# Interface variants of a minibinder against a DUF3768 protein

The target was a DUF3768 domain-containing protein from Sphingomonadales.

Target sequence: MTIPAIERIARLNDRCRQGLDPNARIMVTRNCLARLTGDDVGIAEVLAQAELLAAVRRYAFKPGDGPERDFGGFDLKGERIFFKIDYYDLALEFGSDDPSDASITRRVLTVMLAEDY

Starting binder sequence: SRRRRIALIRQAANAIGERFDDEEEKRAFKAIMHALLDELAANPDGDPEELKSRFAAKGAGLSPRFRQVLADNLSEAVIIANNFEVPGEPDR

Computed backbone of the complex, before any changes:
């Protein structure tokens, strides 16, 4: 039997946030980085990025979360952090025609402060 | 740039390695991370799942805490080197 499209999307999203999608684009907002690093750049920025990505990778979705597993929130160092996955065409110009088809979809994972949402 | 990100990850890996109390673990963490980063620099199209698995195996026989810290840092390094963007920064 075929896997429902929503669950195929959710599995692709799981792979994206776990760093297993080589075509994904992953970004952290300037506000989020600045809040976690202050004025430091370089190594402090990399360490903050790594900490955020680890939290996103380990995020445990709850029964009330959406069926696509494309959005979540957690606390880190006193800040409320959100992440979301958006589905674009390969050129990053328009939304994907079929988010369950990885061959035509580029996922963008954005990590942000809750206030940036 | 990708080259700059890898250089910064190398520095971060050194700092994290110094956090282990055991001298063997300090040396192993740095050596394994540097080997991954050398491969990431040379081969930008490598399979992230294969890379993480192969380099995590180099930590076999060390403490459970070492293996967990290593697995996390391997994952983060691959993402930051290959997929990561800061808004407004060129994609390279």
């Amino acid at each position: 039997m075929t896997i429902p499209a929503i669950e195929r999307i959710a599995r692709l999203n799981d792979r994206c946030r776990q760093g297993l999608d080589p075509n994904a684009r992953i970004m952290v907002t300037r506000n989020c980085l600045a809040r976690l690093t202050g004025d430091d750049v370089g190594i402090a920025e990399v360490l903050a990025q790594a900490e955020l990505l680890a939290a996103v990778r380990r995020y445990a979705f709850k029964p009330g979360d959406g069926p696509e597993r494309d959005f979540g929130g957690f606390d880190l160092k006193g800040e409320r952090i959100f992440f979301k996955i958006d589905y674009y065409d390969l050129a990053l110009e328009f939304g994907s025609d079929d988010p369950s088809d990885a061959s035509i979809t580029r996922r963008v994972l954005t990590v942000m402060l809750a206030e940036d949402y | 740039s990708r080259r700059r990100r890898i250089a910064l990850i190398r520095q971060a890996a050194n700092a994290i390695g110094e956090r282990f109390d055991d001298e063997e673990e300090k040396r192993a963490f740095k050596a394994i991370m540097h080997a991954l980063l050398d491969e990431l620099a040379a081969n930008p199209d490598g399979d992230p799942e294969e890379l993480k698995s192969r380099f995590a195996a180099k930590g076999a026989g060390l403490s459970p805490r070492f293996r967990q810290v290593l697995a996390d840092n391997l994952s983060e390094a691959v993402i930051i080197a290959n997929n990561f963007e800061v808004p407004g920064e060129p994609d390279r």

All structures and binding outcomes described here were computed, with no experimental measurements behind them.

## Helix 1, helix 4 and the C-terminal loop

Swapping A12E and F84L into the starting binder was predicted to hurt binding. Ala12 in helix 1 had rested against target Ile43 and Leu47, and loop residue Phe84 against target Ile26, Val28, Gln49 and Leu53. The variant could not be placed reliably on the target. A charge on a hydrophobic patch or a smaller loop side chain could have been responsible.

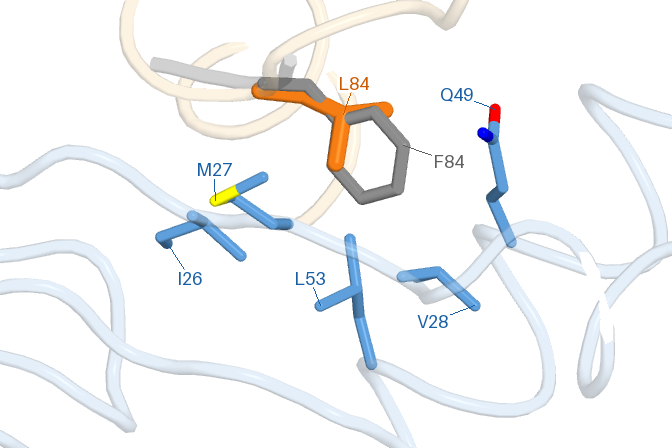
Binder swap F84L near target Ile26, Val28, Gln49 and Leu53, with the old side chain gray, the new one orange and target residues blue. Here and below, any dashes link polar atoms that lie close in one sampled model; the text goes by what most predictions agree on, which may be fewer bonds.

The I79L/E85I variant was predicted to engage the target far more strongly than the starting design, and became the current lead. In helix 4, Leu79 kept its predecessor's contacts with target Gly19 and Leu53 and also reached Ile26. Loop residue Ile85 replaced a salt bridge to target Arg25 with packing and formed a backbone hydrogen bond with target Ile26. Either swap may have improved the fit along this target strand.

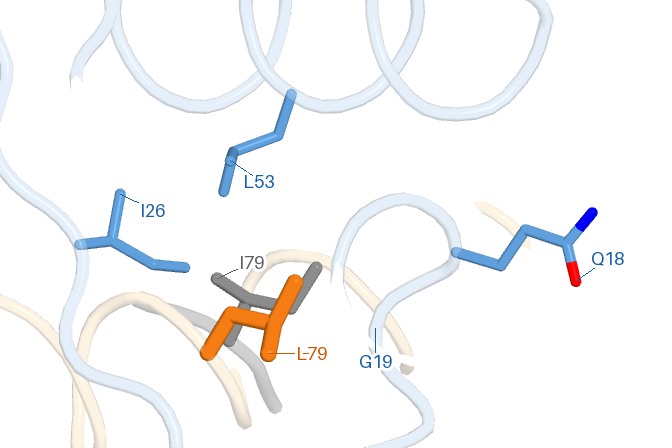
Binder swap I79L near target Gln18, Gly19, Ile26 and Leu53.

Together, S75Q, E76D and F84S were expected to make the binder less potent than the current lead. In helix 4, Gln75 gained a hydrogen bond to the backbone of target Gln18, while Asp76 kept the salt bridge to target Arg57 but lost Leu53. Ser84 gave up nearly all the phenylalanine's packing, and the binder shifted. The lost hydrophobic contact plausibly outweighed the new bond.

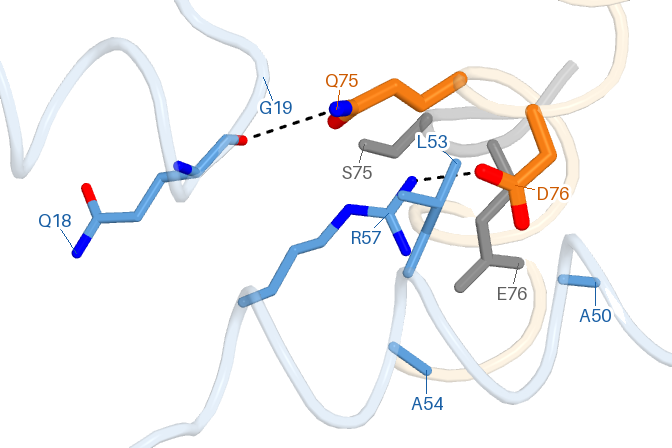
Binder swaps E76D and S75Q near target Gln18, Ala50, Leu53 and Arg57.

I9L, in helix 1, was predicted to hurt binding severely. Ile9 had only grazed target Val46, yet the leucine variant had no dependable binding position. The interface contacts did not explain this.

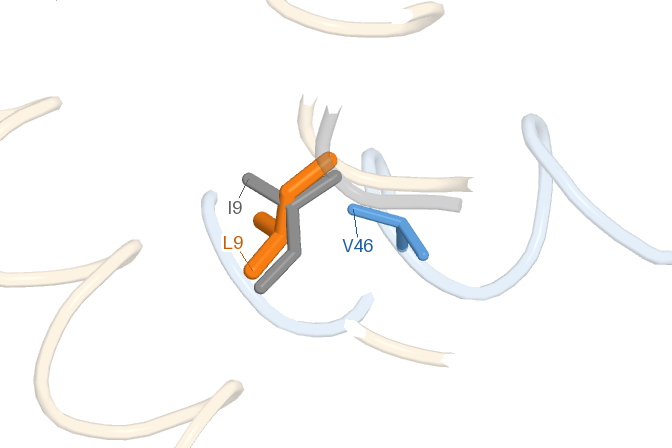
Binder swap I9L near target Val46.

The E76A variant engaged the target far more strongly in the model than the current lead did, and replaced it. Ala76 gave up the salt bridge to target Arg57 but still lay against Ala50 and Leu53. Elsewhere, binder Glu49 gained a salt bridge to target Arg15, and binder Lys52 a hydrogen bond to target Gln18. A small nonpolar residue may have suited this face of the target helix better than an acid, which is costly to bury.

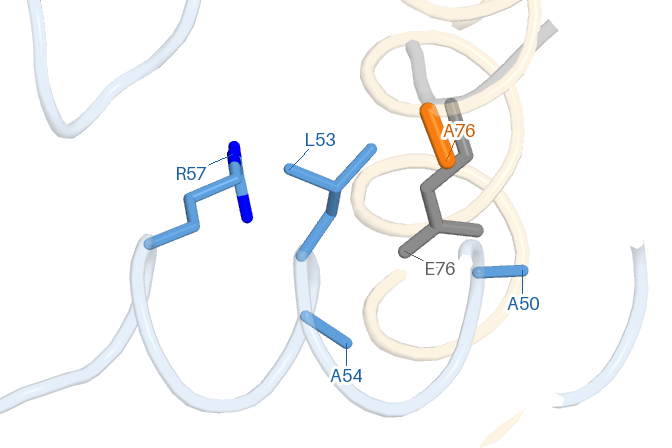
Binder swap E76A near target Ala50, Leu53, Ala54 and Arg57.

Q11R, Q68T and D72T were computed to leave the binder far less potent than the current lead. Gln11 in helix 1 had touched target Ile43. In helix 4, Gln68 had contacted target Arg58, and Asp72 had paired with both target Arg57 and Arg58. No convincing complex emerged, possibly because those salt bridges were removed or because threonine suits helices poorly.

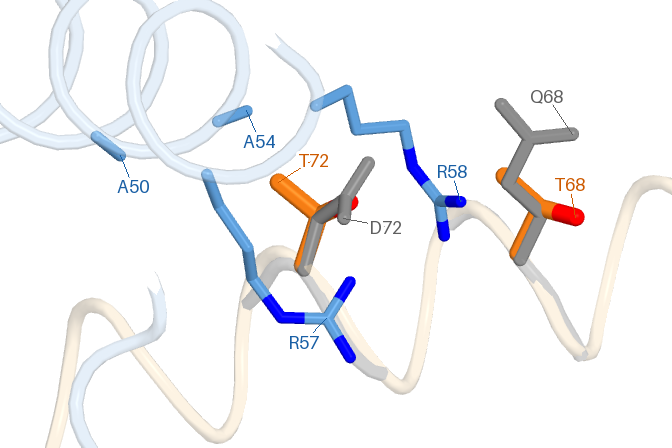
Binder swaps D72T and Q68T, overlaid on the earlier design's pose, near target Ala50, Ala54, Arg57 and Arg58.

## Helix 3 and the hydrophobic contacts

A12I with K52R was predicted to be very damaging to binding, and the variant's placement was uncertain. Binder Ala12 had sat against target Val46 and Leu47, while Lys52 in helix 3 had hydrogen-bonded to the target backbone at Gln18 and Gly19. Both variants that enlarged residue 12 fared poorly, suggesting limited room, although neither changed it alone.

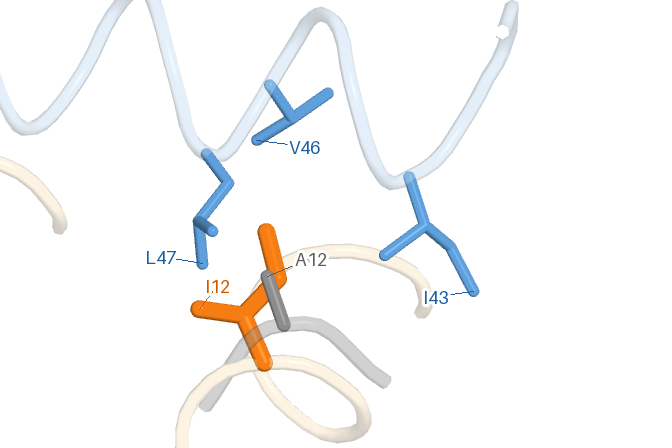
Binder swap A12I near target Ile43, Val46 and Leu47.

The A15V/K52Q/F84L variant was modelled as binding more strongly than the current lead, and all three swaps were carried forward. Val15 in helix 1 reached target Leu47, where alanine had made no lasting contact. Binder Gln52 preserved the hydrogen bonds to target Gln18 and Gly19, whereas binder Leu84 retained only target Ile26. The added packing may have helped, but no swap was isolated. Tolerance of Leu84 here pointed to A12E as the likelier problem in the first variant.

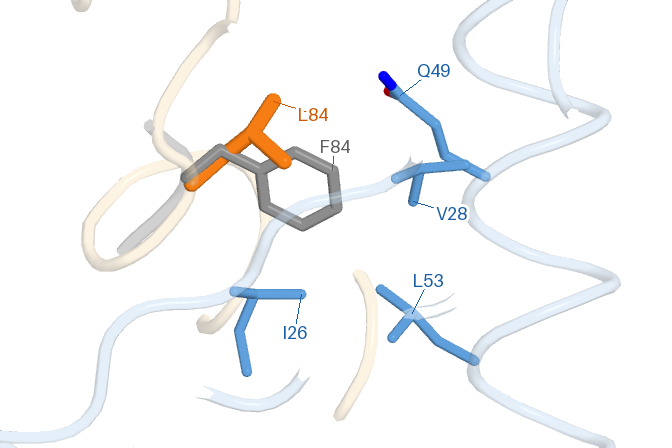
Binder swap F84L near target Ile26, Val28, Gln49 and Leu53.

E49K, Q68M and A71L left predicted potency about level with the current lead and were not retained. Lys49 in helix 3 lost the salt bridge to target Arg15 but still touched Leu20. In helix 4, Met68 lay against target Arg58 as glutamine had, and Leu71 made fuller contact with target Arg57. Either the salt bridge mattered little or new packing offset its loss.

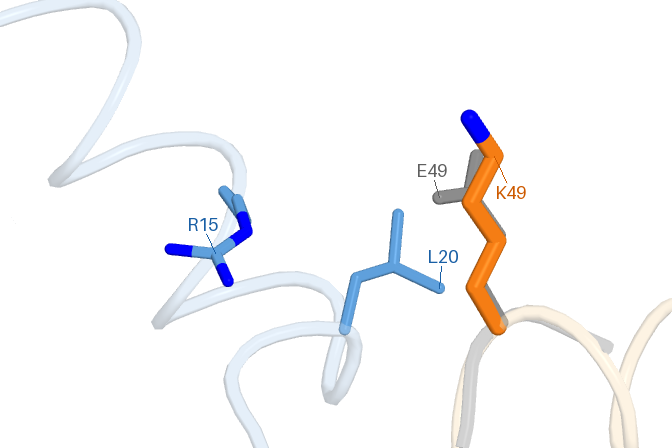
Binder swap E49K near target Arg15 and Leu20.

L79M seemed not to matter for predicted binding, so leucine stayed. Methionine met the same target residues, Gly19, Ile26 and Leu53, suggesting that the site accepted aliphatic side chains of similar size.

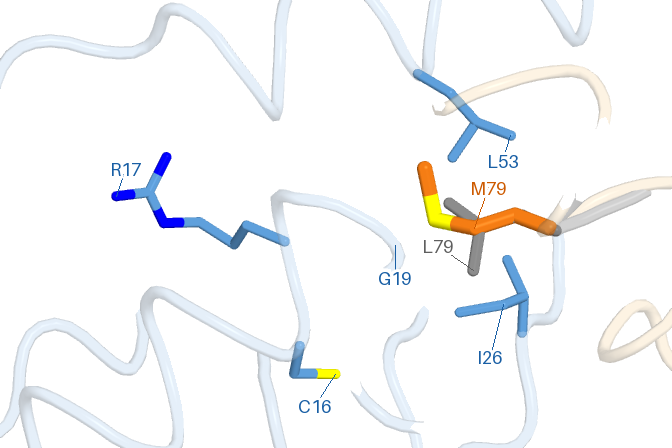
Binder swap L79M near target Gly19, Ile26 and Leu53.

The L84I variant was expected to bind about as strongly as the current lead and was not adopted. Ile84 kept target Ile26 and added Gln49, while binder Pro87 lost target Met27. These small changes in the loop may have cancelled out.

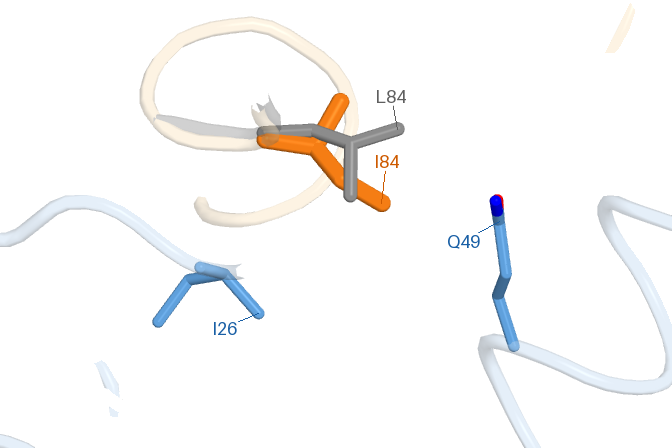
Binder swap L84I near target Ile26 and Gln49.

## Helix 4 polar contacts and helix 1 packing

Q68S, S75E and N83R lowered computed potency relative to the current lead. Binder Ser68 hydrogen-bonded to target Arg58, and binder Glu75 traded a hydrogen bond to target Gln18 for a salt bridge to Arg57. At the end of helix 4, Arg83 lost asparagine's hydrogen bond to the backbone of target Ala24 and brought positive charge near target Arg25. That repulsion, with lost packing at binder Leu8, Val15 and Pro48, may have outweighed the gains.

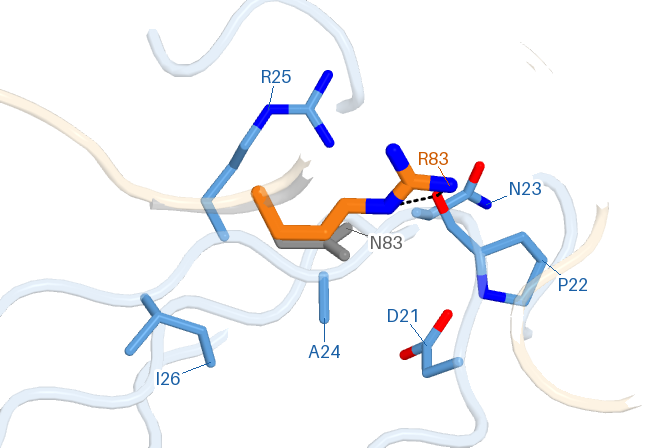
Binder swap N83R near target Pro22, Ala24, Arg25 and Ile26.

L8S made little difference to predicted binding and was not kept. Leu8 in helix 1 had covered target Gly42 and Val46, whereas serine only brushed Val46. This packing apparently contributed little.

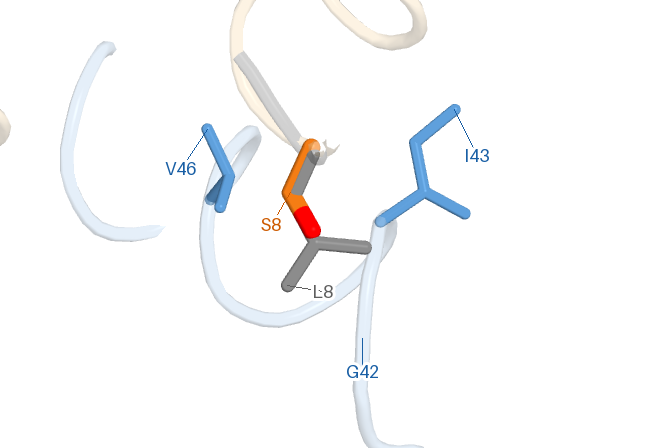
Binder swap L8S near target Gly42, Ile43 and Val46.

The L8I/D72W variant was predicted to engage the target far less strongly than the current lead. Binder Ile8 added contact with target Ile43. Binder Trp72 lay against target Ala54, Arg57 and Arg58 but could not form aspartate's salt bridges, and the binder moved. Alongside the D72T-containing variant, this suggested that the arginine pair favored an acidic partner.

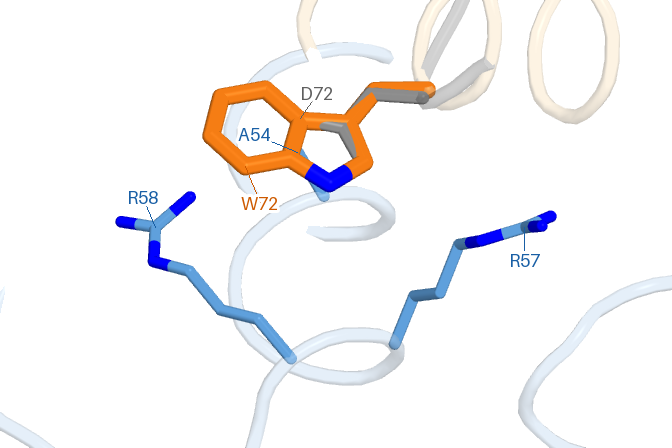
Binder swap D72W near target Ala54, Arg57 and Arg58.

## Around the target strand

L79I and D91S left the binder about as potent in the model as the current lead, which was retained. Binder Ile79 kept target Gly19, Ile26 and Leu53, while loop residue Ser91 lost a seemingly dispensable salt bridge to target Arg25. Tolerance of Ile79 hinted that E85I had supplied more of the earlier I79L/E85I gain.

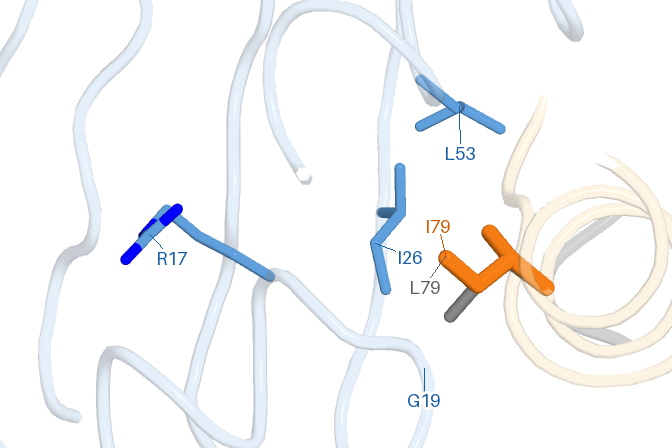
Binder swap L79I near target Arg17, Gly19, Ile26 and Leu53.

The combination of L8F, L79F and L84F was predicted to hurt binding. Phe8 exchanged target Val46 for Ile43, Phe79 kept leucine's partners, and Phe84 regained target Val28, Gln49 and Leu53. However, binder Gln52 lost its bond to target Gln18, and binder Ile85 lost target Met27. The bulky rings may have disturbed neighboring contacts.

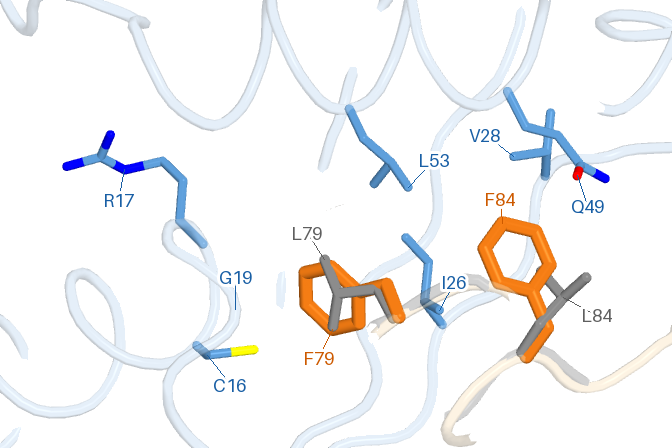
Binder swaps L79F and L84F near target Gly19, Ile26, Val28, Gln49 and Leu53.

The S75E/I85E variant was computed to bind less strongly than the current lead. Glu75 and Glu85 formed salt bridges to target Arg57 and Arg25, respectively, and Glu85 added a backbone hydrogen bond to target Val28. Binder residues 52 and 75, though, both lost their hydrogen bonds to target Gln18. The new charge pairs may not have repaid those losses and the cost of stripping water from two acids.

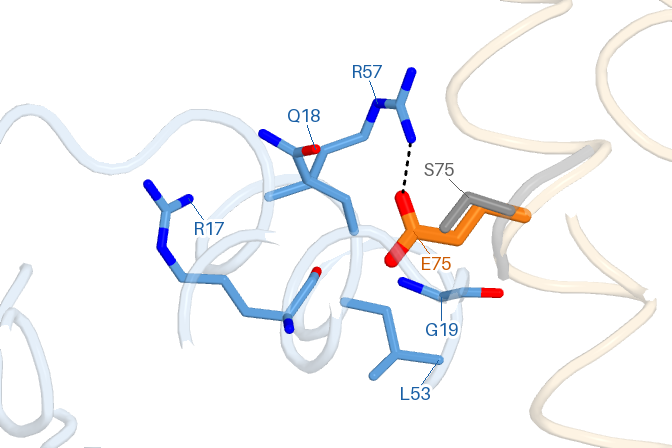
Binder swap S75E near target Gln18, Gly19, Leu53 and Arg57.

## The whole interface

The best design overall carried A15V, K52Q, E76A, I79L, F84L and E85I. It was predicted to bind far better than the start, with a confidently modelled interface.

Final binder sequence: SRRRRIALIRQAANVIGERFDDEEEKRAFKAIMHALLDELAANPDGDPEELQSRFAAKGAGLSPRFRQVLADNLSAAVLIANNLIVPGEPDR

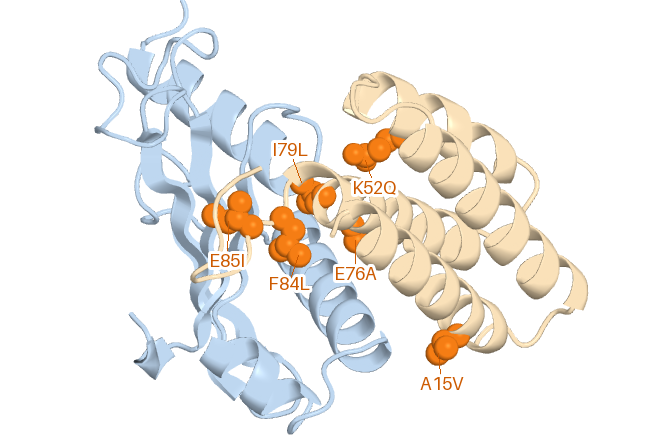
The final complex, with the target pale blue, the binder pale orange and side chains that differ from the start as orange spheres.

The predictions favored compact nonpolar binder residues along the target helix: Ala12 and Val15 against target Leu47, and Ala76 against target Ala50 and Leu53. Of these, only Ala76 was supported by a single swap. Near the target strand, they favored aliphatic residues at binder positions 79 and 84, and Ile85 lying against target Arg25 with its backbone bonded to Ile26. The preferred polar contacts were binder Asp72 with target Arg57 and Arg58, and neutral binder Gln52, Ser75 and Asn83 with the target backbone. Binder positions 8, 49 and 91 appeared tolerant.

The predictions disfavored leucine at binder position 9. On the weaker evidence of combined swaps, they also argued against enlarging Ala12, removing the charge of Asp72, placing glutamate at 75, arginine at 83 or serine at 84, and adding several aromatic rings at once.